Researcher: The target is the Halobacterial output domain-containing protein: MVEERLTDGRRIAQFLASEVTGHGDDLDALAVTDADPDVEPSPDGTFAYAIDCGGERVAGVYVQPDRVRIEFERAVDPVAEAASAEGLRVRPKAAEPPRTLVFVEDGAQVKWLLPALRAVAVCSDG

The starting minibinder is: QSFESYSPEIQYYILVAGEMLKRLIRYIKKYGKRKTKKVIEEIRIMIWFLLDFLKDLLKLIAAQ

This is the structural model for those sequences.
């Protein structure tokens, strides 16, 4: 079976934002903040919006022409494990503190991200 | 024109737009009565994202 996919990075990011804010249930603590609705994709990734949990930034979402790069700043090891288990591309980023990069390369992969989003949605504790 | 007559790419865009609309409605039902600045801004952004997504869908249909 061959299917057409949503591979435009802007459209993937828009769908992802809808999932974050509208999924409900165990993602209720998450919110999309600092959104740039006019974002233009770039090869290095242009910042499109942040994902917050309990008012603290847990990830930045960057748009490339044909994918989205999510830079997780919290729960980086659980995120890496959860995203890898779903088959998403994951890379560590050596930063202070370390970050986990997760790539979403078509619209179908947005739903594969749910376990990683759940991993950062447990932010009620300081 | 029926859903089945659209190309697979257009069919997929329609399904995604439907999911985005469903999530917007769910958010409004859950948070819409609060009418806080945060909730209003989130709804505004979700609507803008959906409309911009639909604009792209219309371009795909026109190019078919």
């Amino acid at each position: 079976m061959v299917e057409e996919r949503l591979t435009d990075g802007r459209r993937i990011a828009q769908f992802l934002a809808s999932e974050v804010t509208g999924h409900g249930d165990d993602l209720d603590a998450l919110a999309v903040t600092d959104a740039d609705p006019d974002v233009e994709p770039s090869p290095d990734g242009t910042f499109a919006y942040a994902i917050d949990c309990g008012g603290e930034r847990v990830a930045g979402v960057y748009v490339q022409p044909d994918r989205v790069r999510i830079e997780f700043e919290r729960a980086v090891d659980p995120v890496a494990e959860a995203a890898s288990a779903e088959g998403l591309r994951v890379r560590p980023k050596a930063a202070e503190p370390p970050r986990t990069l997760v790539f979403v390369e078509d619209g179908a992969q947005v739903k594969w991200l749910l376990p990683a989003l759940r991993a950062v949605a447990v932010c009620s504790d300081g | 024109q029926s859903f089945e007559s659209y190309s697979p790419e257009i069919q997929y865009y329609i399904l995604v737009a439907g999911e985005m609309l469903k999530r917007l409605i769910r958010y409004i039902k859950k948070y819409g009565k609060r009418k806080t600045k945060k909730v209003i801004e989130e709804i505004r952004i979700m609507i803008w994202f959906l409309l911009d997504f639909l604009k792209d869908l219309l371009k795909l249909i026109a190019a078919q």

Modeller: Every structure and binding outcome here is computed, not measured.

Researcher: The first round pairs D52L with F53E. Binder D52 forms salt bridges with target R10 and R11 and a hydrogen bond with Q14, while binder F53 rests against target L6 and R11. Will the target be bound less tightly?

Modeller: Yes, far less tightly in the prediction, so the start remains the working design. The variant has no reliable placement. Losing either the charge pairing or the aromatic packing could be responsible, and this round cannot separate them.

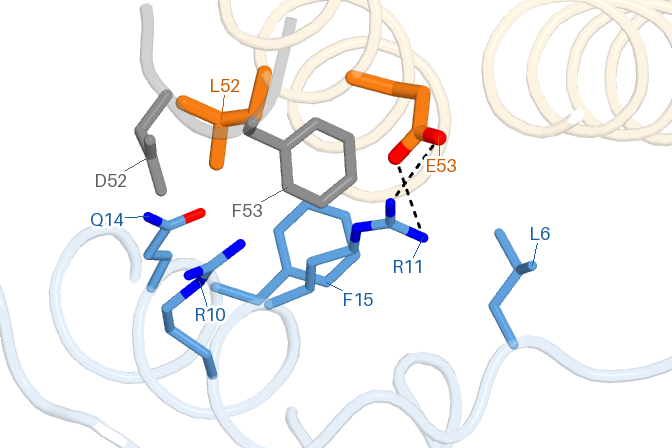
D52L and F53E beside target L6, R10, R11, Q14 and F15, with old side chains gray, new ones orange and target residues blue. Here and below, any dashes link polar atoms that lie close in one sampled model; only those that persist from model to model count as bonds in the text.

Researcher: D52G alone removes the carboxylate facing those arginines. Does this variant bind more tightly than the working design?

Modeller: No, predicted binding is far weaker, again without a dependable pose. The aspartate probably anchors the binder's second helix to this positive patch, though glycine may also destabilize the helix.

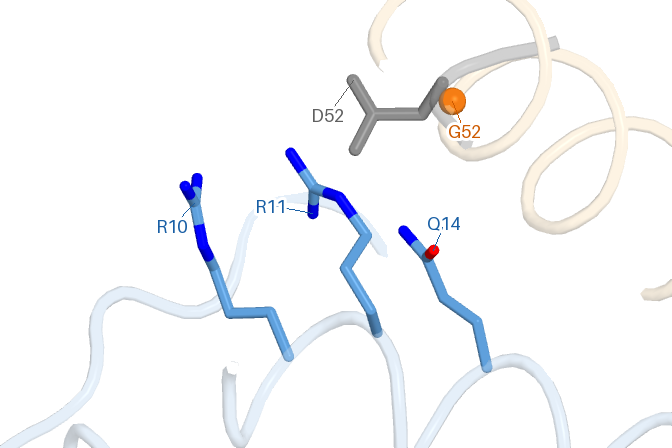
D52G with target R10, R11 and Q14.

Researcher: Is it correct to say that F53Q, replacing the ring against target L6 and R11, outperforms the working design?

Modeller: No, it is predicted to underperform by a wide margin, and where it sits is uncertain. Polar glutamine is likely a poor partner for the leucine and the arginine's hydrocarbon stem.

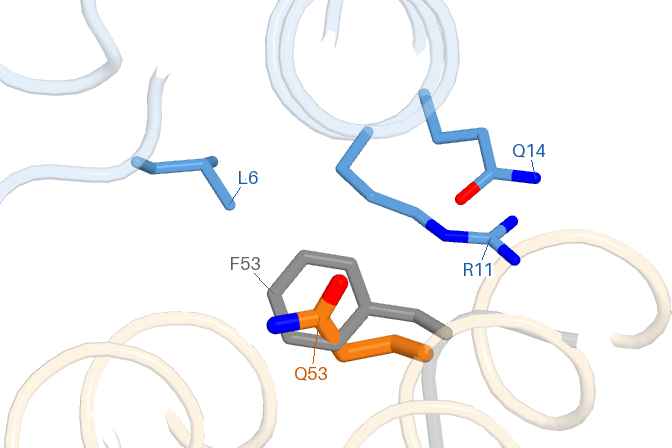
F53Q laid onto the earlier design's pose, with target L6, R11 and Q14.

Researcher: Binder D56 lies against target R11 and forms a salt bridge with it, but is also near target D8. Tell me if D56Q compromises binding.

Modeller: It doesn't; it greatly strengthens predicted binding and joins the working design. Q56 still touches R11, without the salt bridge, and binder E9 loses its contact with the similarly charged target E4. Relief from repulsion, particularly near D8, plausibly outweighs the lost charge pair.

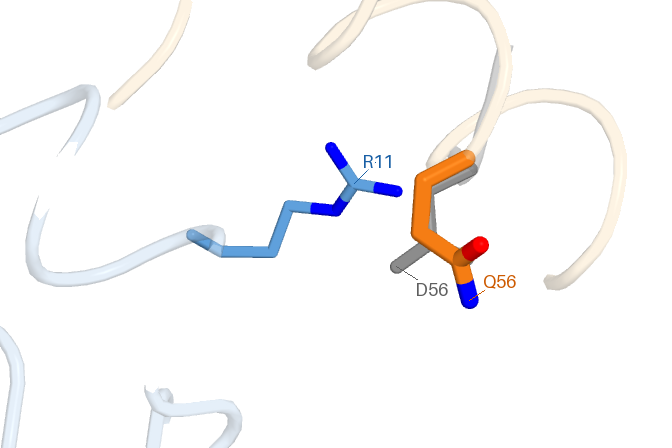
D56Q with target R11.

Researcher: Binder E42 touches target A31 and hydrogen-bonds to the backbone of V32. Would E42T be a step backward?

Modeller: Yes, modelled binding worsens, so it is dropped. T42 meets target T21 instead. Threonine is probably too short to reach the backbone of that target strand.

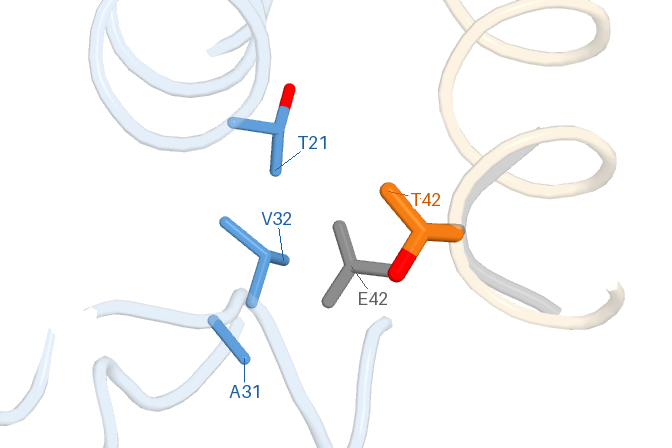
E42T with target T21, A31 and V32.

Researcher: Binder M46 sits against target T21. Will the target be bound less tightly after M46T?

Modeller: Yes, the prediction is much weaker, and methionine stays. T46 only grazes T21, suggesting that a long nonpolar side chain is needed to fill the gap.

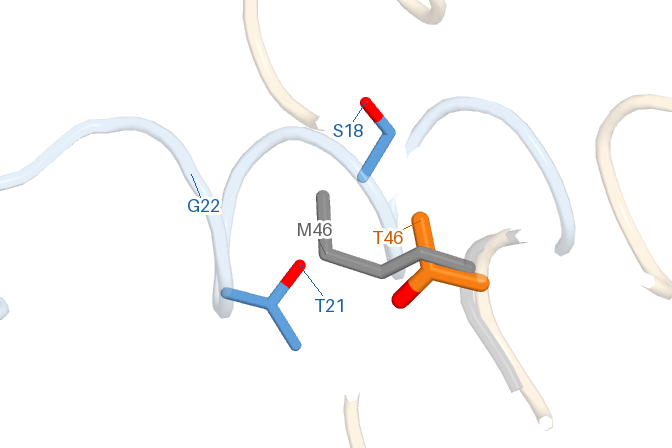
M46T with target S18, T21 and G22.

Researcher: F53Y keeps a ring where phenylalanine meets target L6 and R11. Does it bind more tightly than the working design?

Modeller: No, computed binding is far weaker, so F53 stays. Y53 touches the same residues, while binder E9 regains contact with target E4 and binder E42 loses target A31. Those changes hardly explain so large a drop. The hydroxyl may be costly to bury, which would fit the poor showing of glutamine here.

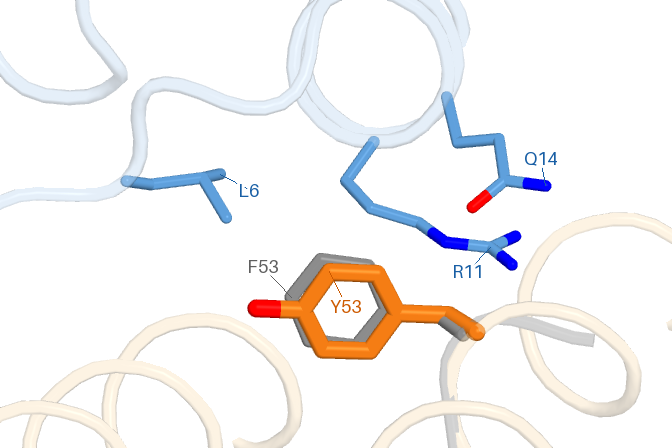
F53Y with target L6, R11 and Q14.

Researcher: The next round combines Y12E and E42Q. Binder Y12 contacts target R5, L6 and G107 and hydrogen-bonds to the A108 backbone; binder E42 holds target A31 and the V32 backbone. Is it correct that the pair outperforms the working design?

Modeller: Yes, it is predicted to outperform it, and both substitutions are carried forward. E12 retains only R5. Q42 keeps A31 and the backbone hydrogen bond and adds packing against V32. Binder I45 also reaches target V32, and binder F53 reaches target Q14. A snugger fit along the strand may offset the lost tyrosine contacts, but neither substitution can be credited alone.

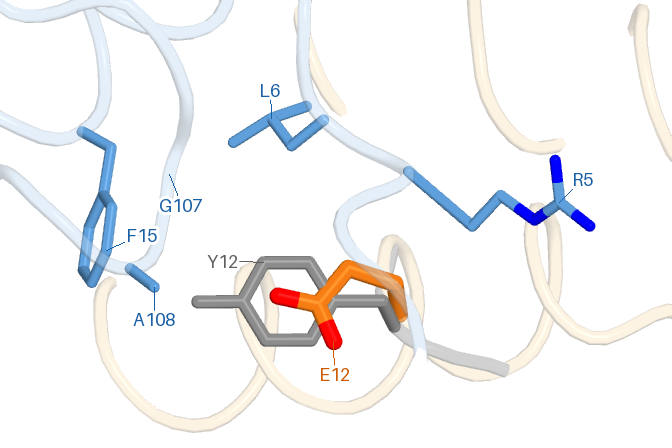
Y12E with target R5, L6, F15, G107 and A108.

Researcher: Binder F49 nestles among target Q14, A17, P37 and Y49. Tell me if F49M compromises binding.

Modeller: No, predicted binding is intact, though no better, so F49 stays. M49 keeps all those partners except P37, and binder W48 picks up target D36. Flexible, hydrophobic methionine seems to fill much the same space.

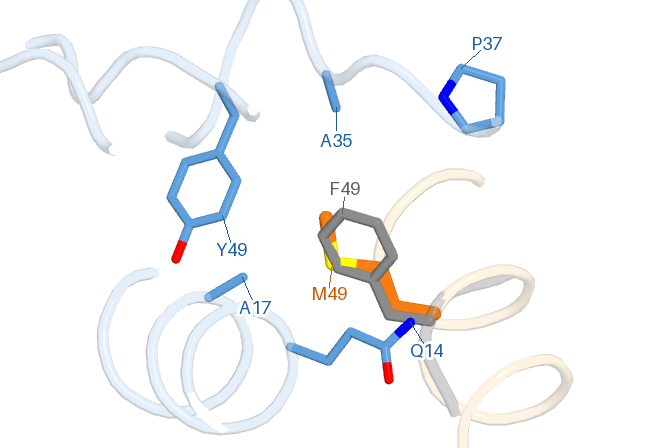
F49M with target Q14, A17, A35, P37 and Y49.

Researcher: Binder Q42 lies along target A31 and V32, hydrogen-bonded to the latter's backbone. Would Q42L be a step backward?

Modeller: Yes, modelled binding worsens sharply, and Q42 stays. L42 contacts target T21 instead, and the binder shifts. Binder Y13 trades packing against target L6 for a hydrogen bond to R11, and binder V16 leaves target F15. Binder Y27 gains target G22 and binder K35 pairs with target D28, apparently without compensating. As with threonine, the likely cost is the missing hydrogen bond to the strand.

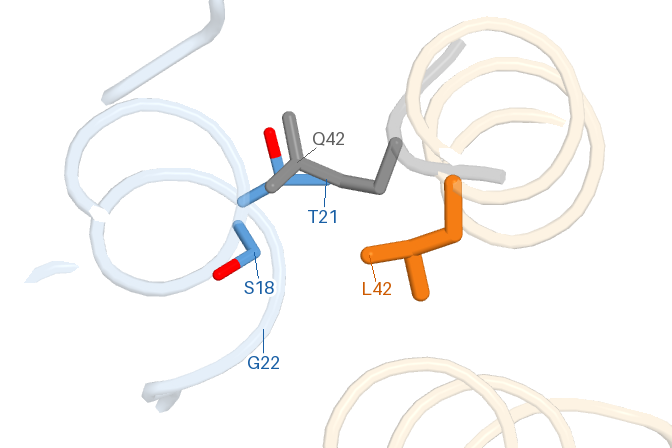
Q42L with target S18, T21 and G22, the old binder laid onto the new pose.

Researcher: Binder R23 forms a salt bridge with target E19 and touches G22, but sits near the positive target K111. Will the target be bound less tightly after R23N?

Modeller: No, more tightly by prediction, and N23 enters the working design. It hydrogen-bonds to target E19 and to both the side chain and backbone of S18, fitting against S18 and G22. Binder R26 exchanges its links to target H23 and D25 for a hydrogen bond to the G22 backbone. A compact neutral amide probably satisfies these polar groups while avoiding repulsion from K111.

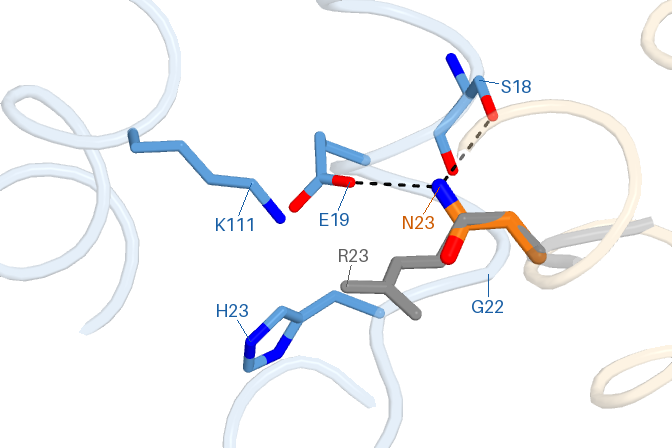
R23N with target S18, E19, G22, H23 and K111.

Researcher: Binder I10 has no lasting contact with the target, and binder Y31 just brushes target D28. Does a variant with I10V and Y31F bind more tightly?

Modeller: No, computed binding is essentially unchanged, and neither is kept. V10 remains unengaged, while F31 settles against D28. A ring beside a carboxylate presumably offers little.

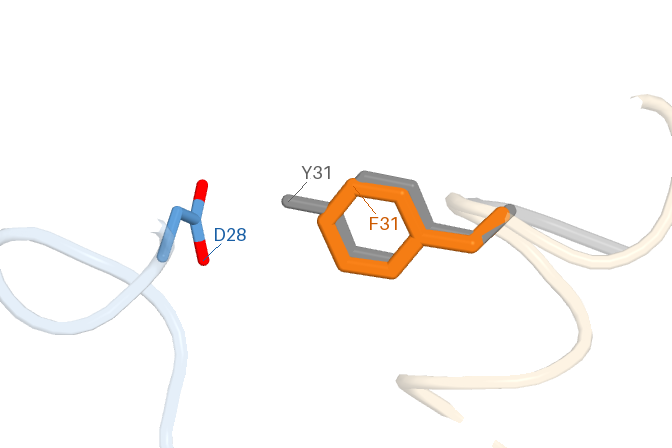
Y31F with target D28.

Researcher: Binder E9 now only skims target R5. Is it correct to say that E9R outperforms the working design?

Modeller: No, predicted performance is on par, so E9 stays. R9 makes glancing contact with target E4, probably too loose for the opposite charges to matter.

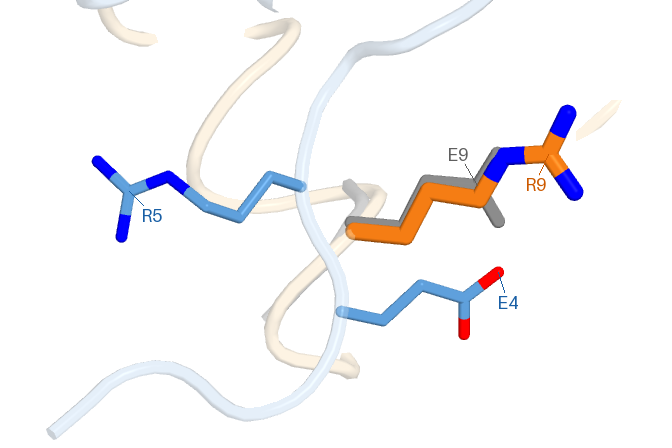
E9R with target E4 and R5.

Researcher: Binder L15 has no consistent partner on the target. Tell me if L15F compromises binding.

Modeller: No, binding is expected to hold level, and leucine stays. The phenylalanine finds no regular partner either, so its bulk likely goes unused.

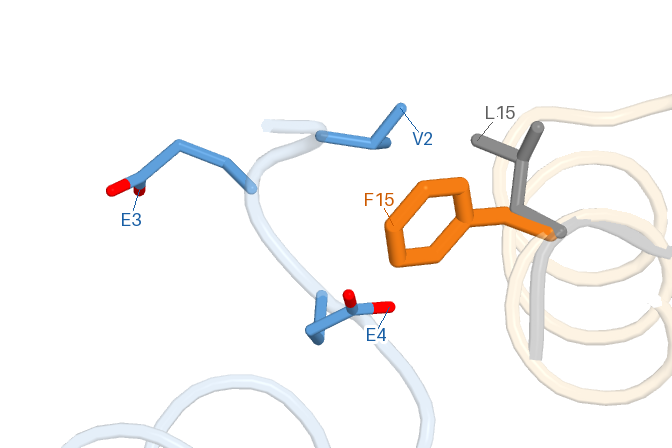
L15F with target V2, E3 and E4.

Researcher: Would L15M, at that same unengaged position, be a step backward?

Modeller: No, the prediction is more like standing still, and it is not adopted. Methionine also makes no persistent contact, suggesting that this position lies outside the binding surface.

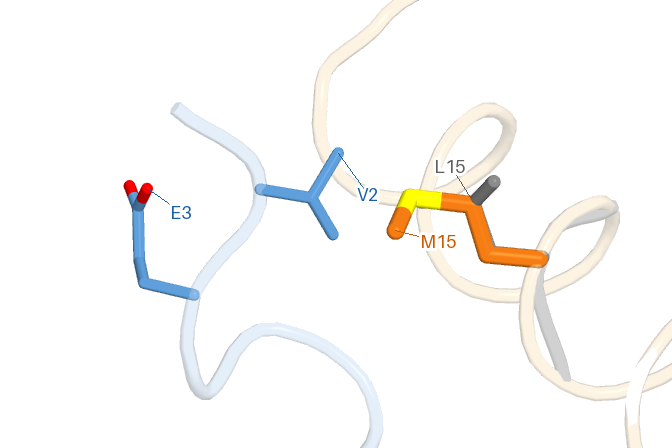
L15M with target V2 and E3.

Researcher: Will the target be bound less tightly after E9Q, which neutralizes the glutamate grazing target R5?

Modeller: No, about equally tightly in the model, so the working design stands. Q9 rests more fully against R5, but similar results with negative, positive and neutral residues suggest that this position contributes little.

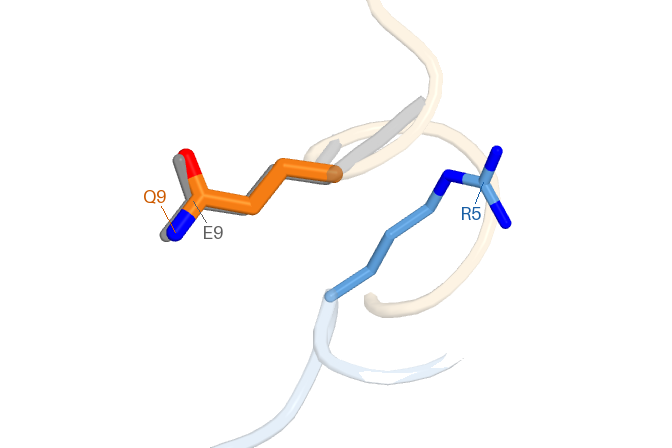
E9Q with target R5.

Researcher: Binder P8 scarcely reaches target E4. Does the P8D variant bind more tightly?

Modeller: No, predicted binding is essentially unchanged, and proline stays. The aspartate lies against E4, while binder E12 loses a hydrogen bond it has by now with the target L6 backbone. These peripheral changes may be minor or may cancel.

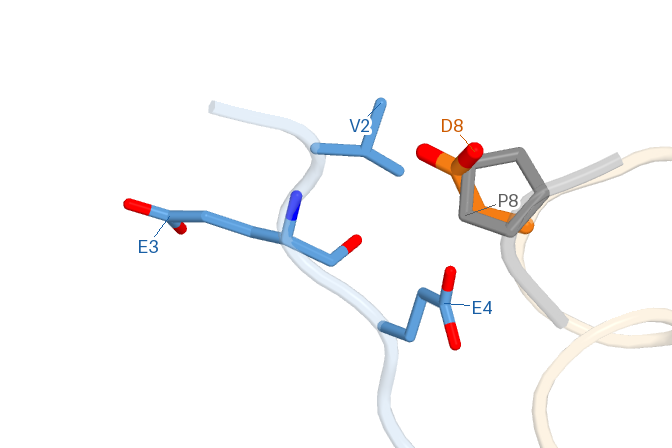
P8D with target V2, E3 and E4.

Researcher: Which design ranks highest overall?

Modeller: The one carrying Y12E, R23N, E42Q and D56Q. Its interface is modelled with confidence, and it is predicted to bind far better than the start: QSFESYSPEIQEYILVAGEMLKNLIRYIKKYGKRKTKKVIEQIRIMIWFLLDFLKQLLKLIAAQ

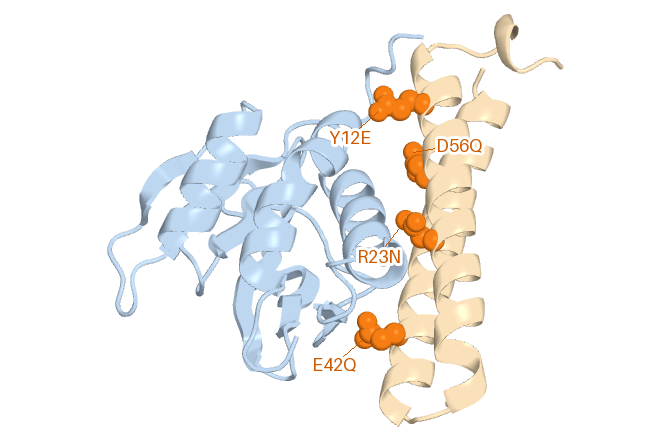
The whole final complex, with the target pale blue, the binder pale orange and side chains that differ from the start as orange spheres.

Researcher: What does this target want from a binder?

Modeller: On the binder's second helix, the predictions favor aspartate at 52 facing target R10 and R11, phenylalanine at 53 against target L6 and R11, and a long nonpolar residue such as methionine at 46 over target T21. Position 42 does best with a side chain that can hydrogen-bond to the target V32 backbone, as glutamine does, while 49 accepts phenylalanine or methionine.

Where the target mixes charges, they favor neutral amides: glutamine at 56 near target D8 and R11, and asparagine at 23 near target E19 and K111. The substitutions at binder positions 8, 9, 10, 15 and 31 make little predicted difference. The changes to avoid are removing the acid at 52, adding polarity at 53, shortening 46, giving up the backbone hydrogen bond at 42, and making a salt bridge that puts a like charge close by.